# Antibody variants against a Bacillales helix-turn-helix protein

The target was a helix-turn-helix domain-containing protein from Bacillales.

Target sequence: MYMTIQETAEFLGMPIQQVQKYVWEGRIRAVHDGEQFFINQSQFDNYFNELETLKKQIEDYLNEPIPPDRDIKDED

Starting antibody Fv, numbered sequentially along each chain: VH: QVQLVQSGAEVKKPGSSVKVSCKASGGIFSSYAFHWVRQAPGQGLEWMGIISPAFGMTYYNQRFKGRVTITADESTSTAYMELSSLRSEDTAVYYCARGSSSEELIRVIVVWGQGTLVTVSS VL: DIVMTQTPLSLSVTPGQPASISCRSSQSLLLIFVGIALHWYLQKPGQSPQLLIYEASNRFSGVPDRFSGSGSGTDFTLKISRVEAEDVGVYYCMQTYPGPSTFGQGTKLEIK

In silico complex, binder last:
Amino acid sequence: MYMTIQETAEFLGMPIQQVQKYVWEGRIRAVHDGEQFFINQSQFDNYFNELETLKKQIEDYLNEPIPPDRDIKDED
Amino acid sequence: QVQLVQSGAEVKKPGSSVKVSCKASGGIFSSYAFHWVRQAPGQGLEWMGIISPAFGMTYYNQRFKGRVTITADESTSTAYMELSSLRSEDTAVYYCARGSSSEELIRVIVVWGQGTLVTVSS
Amino acid sequence: DIVMTQTPLSLSVTPGQPASISCRSSQSLLLIFVGIALHWYLQKPGQSPQLLIYEASNRFSGVPDRFSGSGSGTDFTLKISRVEAEDVGVYYCMQTYPGPSTFGQGTKLEIK
Repeated sequence: MYMTIQETAEFLGMPIQQVQKYVWEGRIRAVHDGEQFFINQSQFDNYFNELETLKKQIEDYLNEPIPPDRDIKDED
Repeated sequence: QVQLVQSGAEVKKPGSSVKVSCKASGGIFSSYAFHWVRQAPGQGLEWMGIISPAFGMTYYNQRFKGRVTITADESTSTAYMELSSLRSEDTAVYYCARGSSSEELIRVIVVWGQGTLVTVSS
Repeated sequence: DIVMTQTPLSLSVTPGQPASISCRSSQSLLLIFVGIALHWYLQKPGQSPQLLIYEASNRFSGVPDRFSGSGSGTDFTLKISRVEAEDVGVYYCMQTYPGPSTFGQGTKLEIK
């Protein structure tokens, strides 16, 4: 499925300018039709798998007992 | 048919400037990034910089220390490279080059111009 | 800058025999999402370069299937399964990782 830059920014949870930067740098593949860029959603499949893994790791960490004397900045 | 046609060979004196043109045909000019690459006689390829009309952005190889300027004119579908303060070691064939719509990676060179020989001699 | 190192710099091959060219980068060319910022070009004598392989392993349209590319990270290989007379020229790897692009030194292929 092809997305606009704005739709890609919403999909990735990033500012539009960051997606534009990634297209400019060649990190994101995009087609330009003369008016705007279109981005294939499938190129992000591994990215979401890695984010899902990280999310589970964070959840597991937050469910561990908090030791005494620990710096409690992780109540985020 | 996608083609990049460059301006003709030039002979320049040290300290002067040269501006090479690259007329693009086929496809939509603003959909592509344009690169400049040079090749000194008997030497390898050296990347000089890139322009994207779609982003209105340029990026230069710092080895040229601000001597290179890359521009584009959408109304004529023409990219330009200007190299200033010419030295004898700037004698080279200068290529313009362009990406492909099939991968849409702005940084992948697919189509090359025929090259423009610039000779710098006193 | 990312340094691209090709080996060998010169290669002499009997027609019909295989050839292999190595390219190493000073850092990984793997992109954050999908892709490998490594491409292969052939410059035939008296011609402009032409694209052979993009993103390490994808054969460009019209390139014969005797050409193949492989590798990831920092080590990349271009293979020609059966060298033909038209394959003569200088082969370059190119990196397009964010930042300035660079080429390898080139590998000159000759027929014995």

All structures and binding effects described here came from computed models of the complex, not from measurement.

## CDR-H2 and the first CDR loops

The first candidate combined heavy S52L, heavy A54D and light F33L, and its complex was predicted to be much looser than that of the starting design, which remained the reference. In the reference, heavy S52 lay against target W24, heavy A54 against target H32 and F37, and light F33 among target Y22, I28, F44 and Y47. The variant could not be placed reliably. Crowding at W24, a charge beside F37 and the loss of an aromatic ring were all plausible causes.

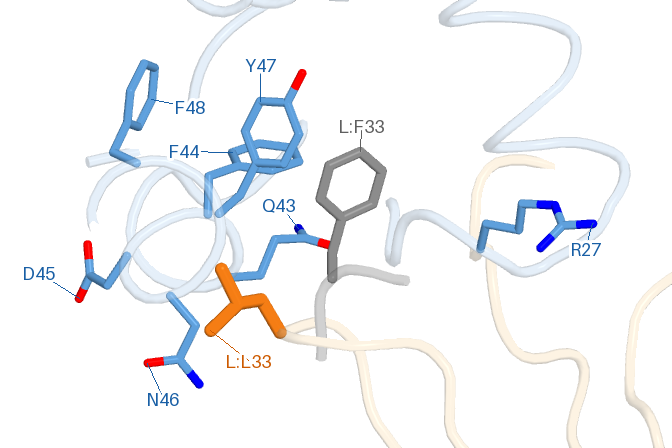
Light F33L laid onto the reference pose near target Q43, F44 and Y47, with the old side chain gray, the new one orange and target residues blue. Each close-up shows one of several predicted models, with close polar atoms joined by dashes; the discussion ignores those that don't recur across predictions.

Grafting heavy S30L, S52L and A54H onto the reference loosened its predicted grip. Heavy S30 had only grazed target H32 and G34, while the other two sat against the target's aromatic side chains. Each substitution enlarged a small residue, so lack of room was a reasonable guess, though there was no trustworthy pose to check it against.

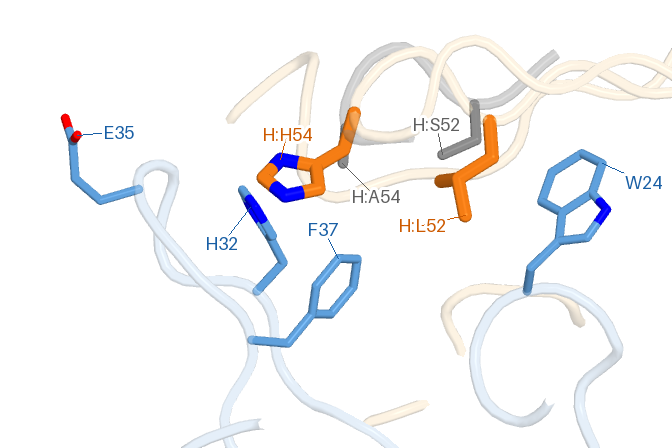
Heavy A54H and S52L laid onto the reference pose, with target W24, H32 and F37.

The substitutions heavy S52A, heavy M57E and light I32L together reduced the expected affinity. Heavy S52 and M57 had both rested on target W24, and light I32 on target R27. A carboxylate may have been a poorer neighbour for the indole than methionine, but the new binding geometry was uncertain and the three effects could not be separated.

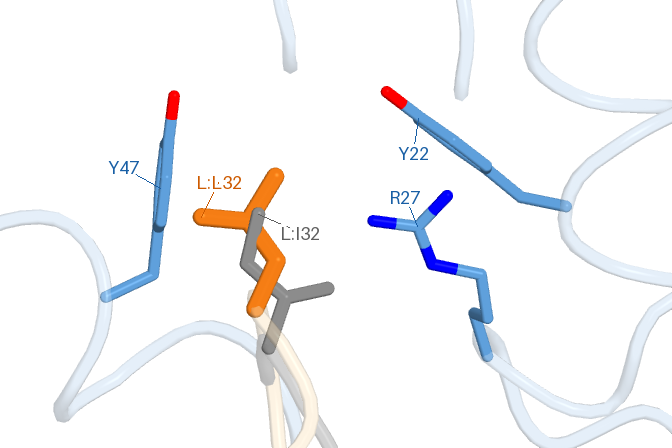
Light I32L, with target Y22, R27 and Y47.

## CDR-H3 and CDR-L1 along target V23 to R27

Predicted affinity following heavy I106W turned out much higher, and this candidate became the reference. The isoleucine in CDR-H3 had scarcely reached target V23. Tryptophan lay against target V23, W24, A30 and F37, a largely hydrophobic patch that heavy F55 also contacted. The broad indole presumably buried surface that the smaller side chain had left uncovered.

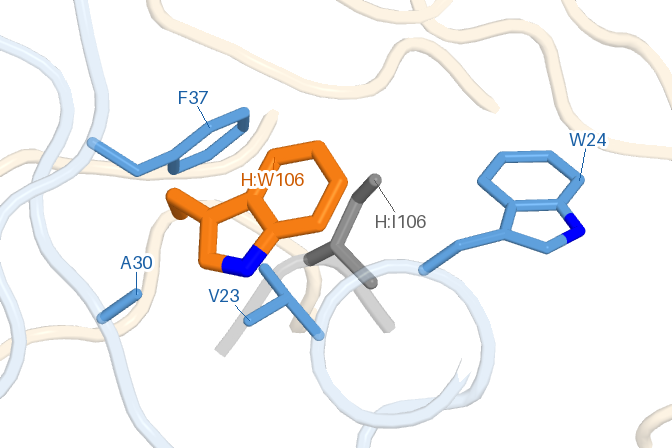
Heavy I106W, with the old binder laid onto the new pose beside target V23, W24, A30 and F37.

Put simply, light L31S made the modelled binder stick much less tightly. The CDR-L1 leucine had only brushed target G26 and R27, and serine made no lasting contact. Nearby, light P98 lost target E25 and R27, while light Y97 picked up E25 and light V34 reached target R27 and I28. So faint a direct contact hardly explained the penalty; the leucine may instead have helped hold the light-chain loops in place.

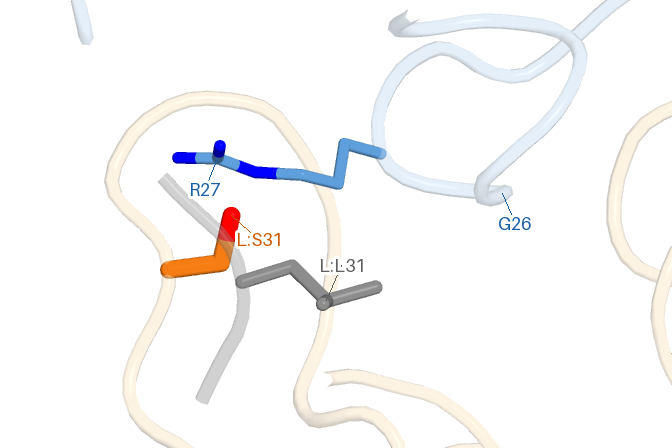
Light L31S, with target G26 and R27.

As a result of heavy E104N, heavy R107Q and light F33W, computed affinity decreased sharply. In the reference, heavy E104 hydrogen-bonded to target Y2 and lay against target R29, while heavy R107 bonded to the backbone of target W24 and leaned on E25. The substitutions removed both charges and enlarged the ring facing the target's Y22 and Y47 cluster. Without a dependable pose, none could be singled out.

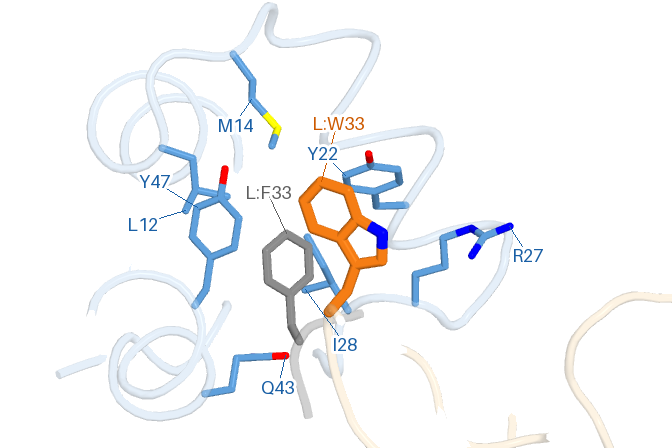
Light F33W laid onto the reference pose, with target L12, Y22, I28 and Y47.

The complex bearing heavy I28T, heavy R107M and light P98G was predicted to be much looser than the reference. Threonine kept the contact with target G34. Methionine settled on target G26, giving up the arginine's bond to the W24 backbone and its contact with E25, and glycine lost the proline's hold on target E25 and R27. New contacts from light I32 to target Y47 and from light Y97 to target R27 did not compensate. The losses around target W24 and E25 seemed the likeliest cause.

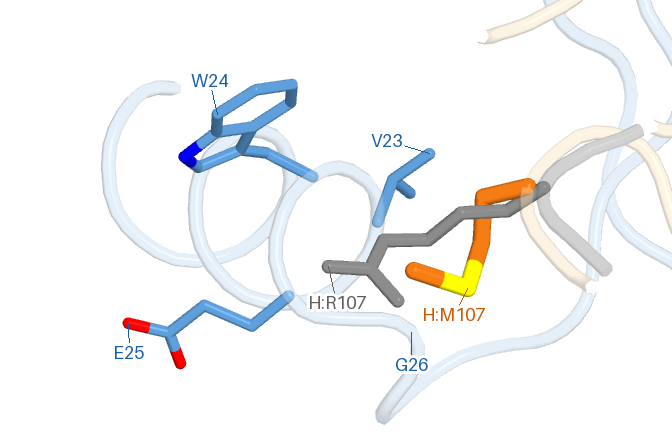
Heavy R107M, with target V23, W24, E25 and G26.

## Around target W24 and E25

Grafting heavy S52N alone onto the reference greatly loosened its modelled grip. Asparagine still touched target W24, as serine had, so the contacts did not explain the drop. The site may have been too snug for an amide. Leucine and alanine had also appeared here in weaker candidates, consistent with a preference for serine, although neither was tested alone.

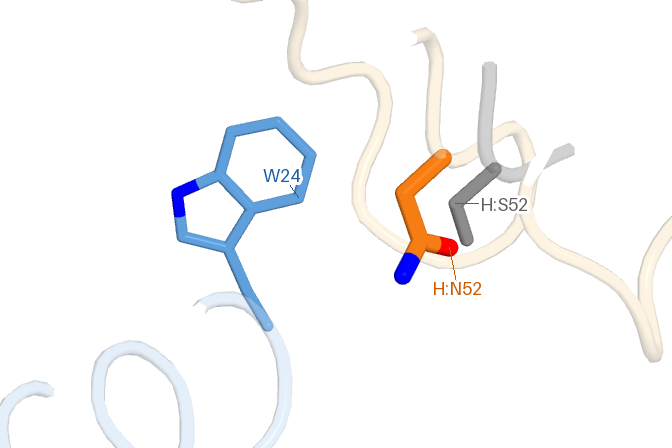
Heavy S52N beside target W24.

Following heavy R107H, light V34T and light G99R, predicted affinity came out higher, and all three were carried into the new reference. Heavy H107 rested on target G26, without the arginine's bond to the target W24 backbone or its contact with E25. Light R99 supplied those very interactions from CDR-L3, where glycine had made no regular contact. Light T34 kept the valine's contact with target Q43.

Light Y97 also replaced light P98 against target E25 and R27, adding a hydrogen bond to R27. The arginine's job had in effect passed from the heavy chain to the light, though the gain could be credited only to the combination.

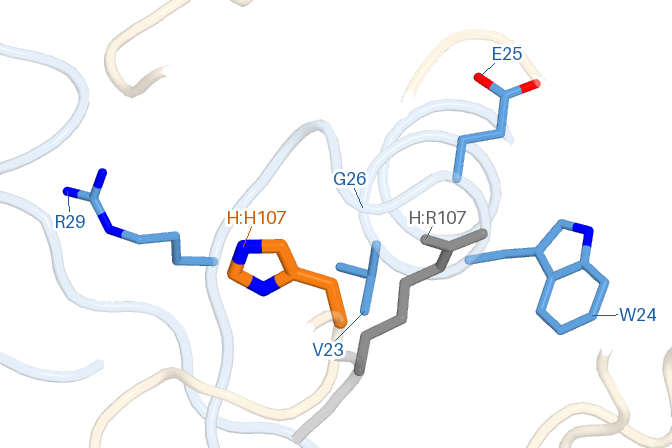
Heavy R107H, with target W24, E25, G26 and R29.

Together, heavy E104D, light Y97S and light R99G made the binder stick less tightly in the prediction. The shorter aspartate kept the hydrogen bond to target Y2 and gained a backbone bond with target A30, but lost the bond to target N40 and the salt bridge to R29. Both substituted light positions disengaged, and light T34 left target Q43. Heavy H107 took up the target W24 backbone bond and light P98 returned to E25 and R27, which suggested that restoring that bond was not sufficient.

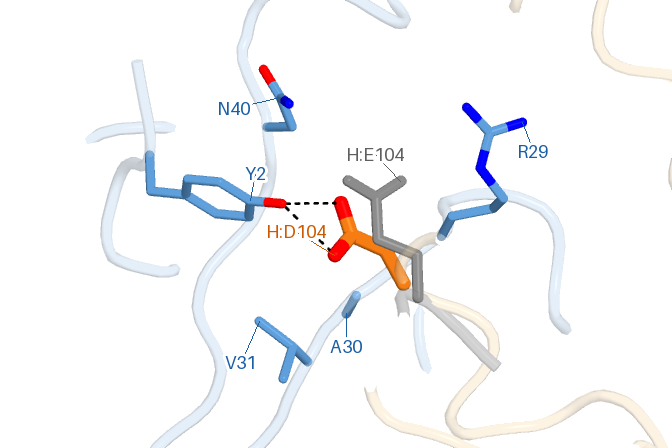
Heavy E104D, with target Y2, R29, A30 and N40.

## CDR-H2 and the contacts near target R29 and Q43

With heavy F55L, computed affinity roughly held, and the reference was kept. The phenylalanine had spanned target Q20, V23, W24 and F37, whereas leucine reached only W24 and F37. A medium-sized hydrophobic side chain apparently sufficed, perhaps because heavy W106 covered much of the same patch.

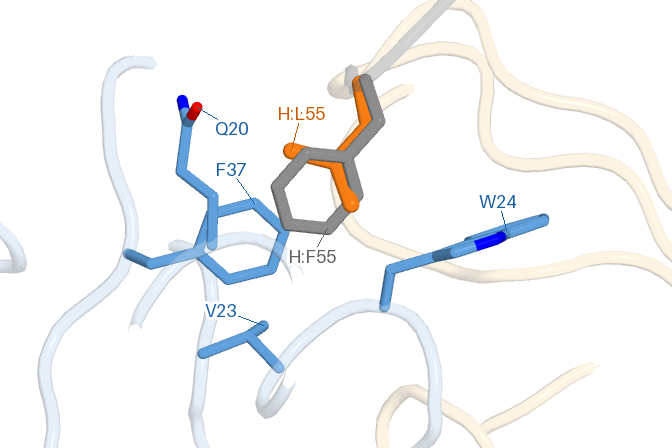
Heavy F55L, with target Q20, V23, W24 and F37.

The complex bearing light T34G was predicted to be about as tight as the reference, and the substitution was not retained. Glycine lost the contact with target Q43, and light E55 no longer nestled against target R29, although their salt bridge survived. Neither lost contact seemed to contribute much.

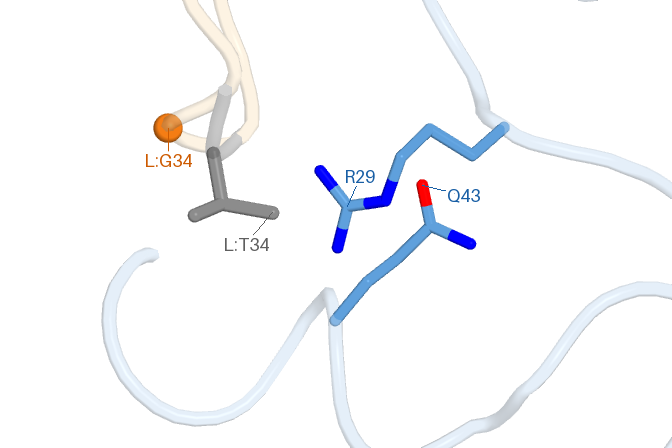
Light T34G, with target R29 and Q43.

Grafting heavy M57G onto the reference left its expected grip essentially unchanged, so methionine stayed. That side chain had lain on target W24, which glycine hardly reached. Since it could be removed entirely, this part of CDR-H2 looked far less demanding than heavy position 52, which faced the same tryptophan.

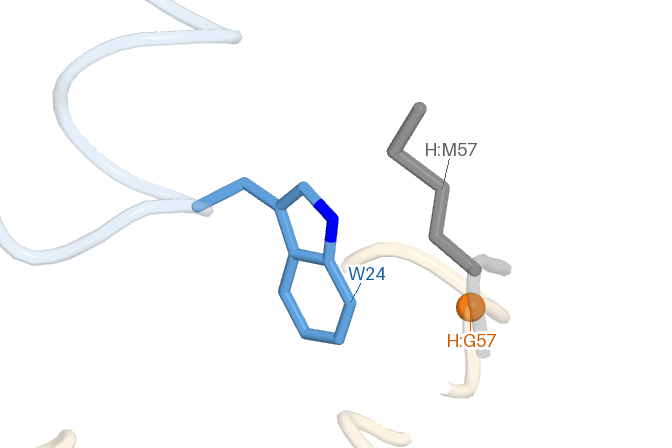
Heavy M57G beside target W24.

The substitutions heavy M57K, heavy H107M and light R99G reduced predicted affinity. Lysine still lay on target W24 and methionine on target G26, like the residues they replaced. Removing light R99, however, cost the bond to the target W24 backbone and the contact with E25, and light I32 also slipped off target Y22. The missing arginine was the most plausible cause, though it was not isolated.

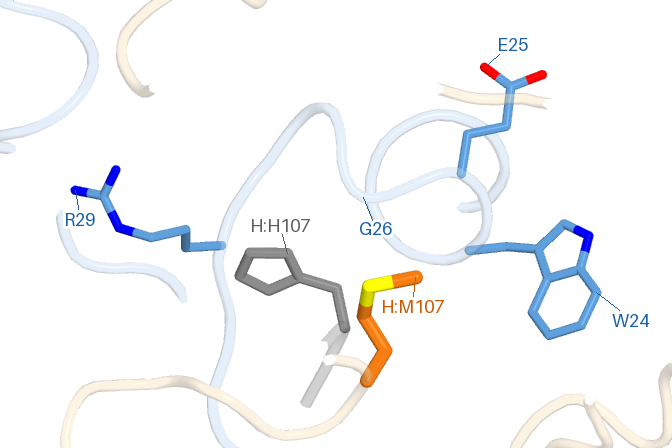
Heavy H107M, with target W24, E25, G26 and R29.

Modelled affinity following light E55D turned out about the same, and the reference stood. The shorter acid in CDR-L2 kept its salt bridge to target R29 while losing the close packing around it. Heavy E104 lost its own bridge to R29, and light R99 came away from target E25. One acidic partner for R29 may therefore have been enough.

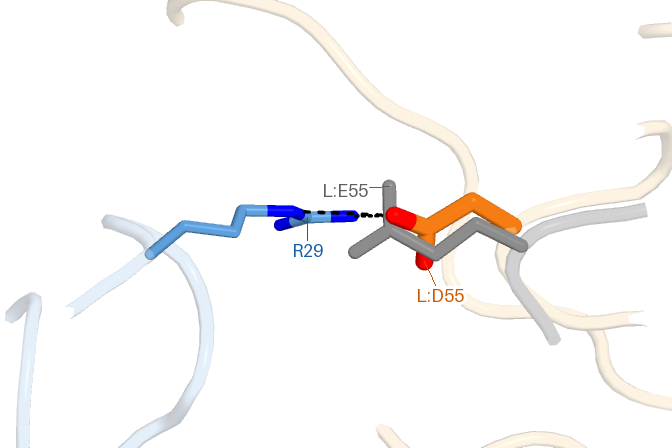
Light E55D beside target R29.

## The heavy chain across target Y2, W24 and F37

In plain terms, heavy S31M, F55V and E104L made the modelled binder stick far less tightly. Methionine kept target H32 and added D33, but valine retained only target F37, losing the W24 contact that leucine had preserved at this position. Heavy L104 lay against target Y2, R29 and V31, but could not form the glutamate's hydrogen bonds to Y2 and N40 or its salt bridge. The thinner hydrophobic cover and the lost polar bonds could both have contributed.

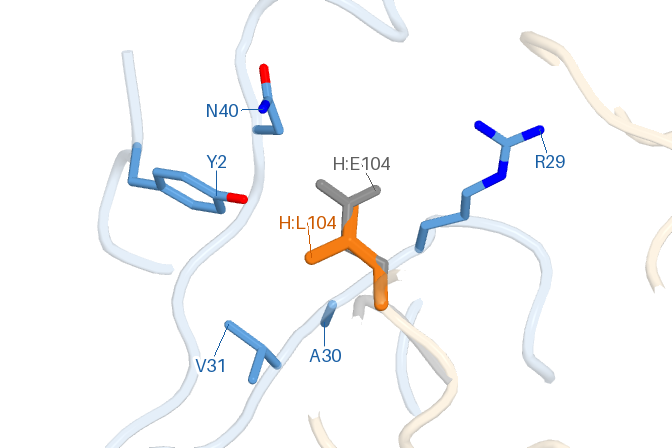
Heavy E104L, with target Y2, R29, V31 and N40.

As a result of heavy F55M, heavy W106P and light R99T, predicted affinity fell steeply. Methionine reproduced the phenylalanine's contacts, but proline vacated the tryptophan's patch and merely skimmed target A30. Threonine did not maintain the arginine's contacts with target W24 and E25.

Heavy Y59 reached target W24 and heavy H107 bonded to its backbone, while heavy E104 lost its polar links to target R29 and N40, and light E55 its packing with R29. Given the effect of heavy I106W alone, losing the indole was probably a major part of the damage.

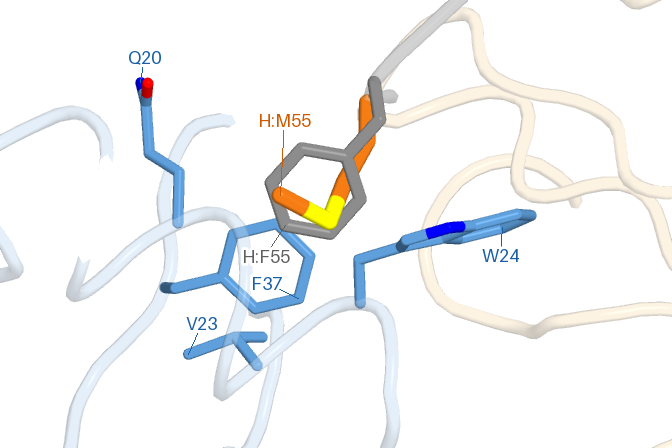
Heavy F55M, with target Q20, V23, W24 and F37.

The complex bearing heavy I50V was predicted to be little different from the reference, which was retained. Valine sat against target W24, which isoleucine had only grazed, and heavy E104 lost its hydrogen bond to target N40. These shifts either mattered little or offset each other.

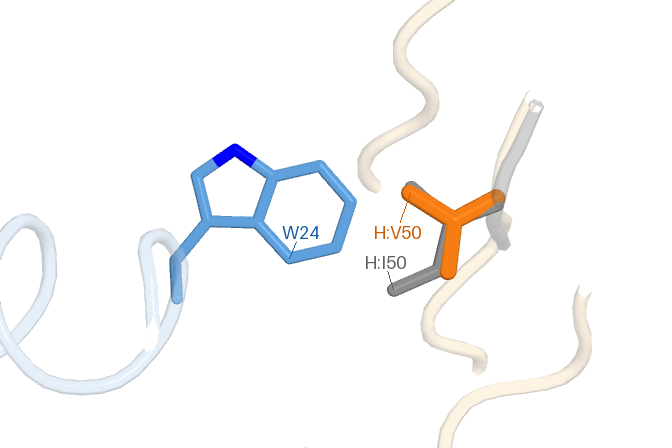
Heavy I50V beside target W24.

## The whole interface

The best design overall carried heavy I106W and R107H with light V34T and G99R. It was predicted to bind much better than the start, with moderate confidence in the modelled interface.

Its sequence: VH: QVQLVQSGAEVKKPGSSVKVSCKASGGIFSSYAFHWVRQAPGQGLEWMGIISPAFGMTYYNQRFKGRVTITADESTSTAYMELSSLRSEDTAVYYCARGSSSEELWHVIVVWGQGTLVTVSS VL: DIVMTQTPLSLSVTPGQPASISCRSSQSLLLIFTGIALHWYLQKPGQSPQLLIYEASNRFSGVPDRFSGSGSGTDFTLKISRVEAEDVGVYYCMQTYPRPSTFGQGTKLEIK

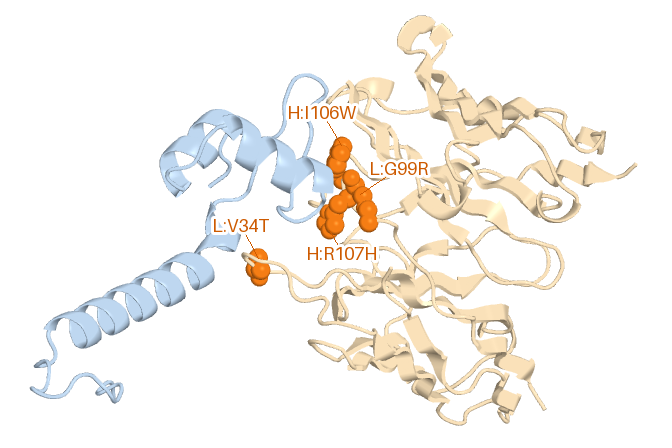
The whole final complex, with the target pale blue, the binder pale orange and side chains that differ from the start as orange spheres.

The predictions most clearly favored tryptophan at heavy 106, covering target V23, W24, A30 and F37. Single substitutions also argued for keeping a small serine at heavy 52 and a hydrophobic leucine at light 31. Combined substitutions pointed, less firmly, to an arginine reaching the target W24 backbone and E25, best supplied by light R99 alongside heavy H107. They also supported light Y97 against target R27, light F33 in the cluster around target Y22 and Y47, and heavy E104 beside target Y2 and R29.

There was more freedom elsewhere. Taken one at a time, leucine served at heavy 55, valine at heavy 50, aspartate at light 55, and even glycine at heavy 57 or light 34. The changes the predictions disfavored were added bulk at heavy 52, serine at light 31, and combinations that stripped hydrophobic cover from target W24 and F37 or left the neighbouring backbone without an arginine.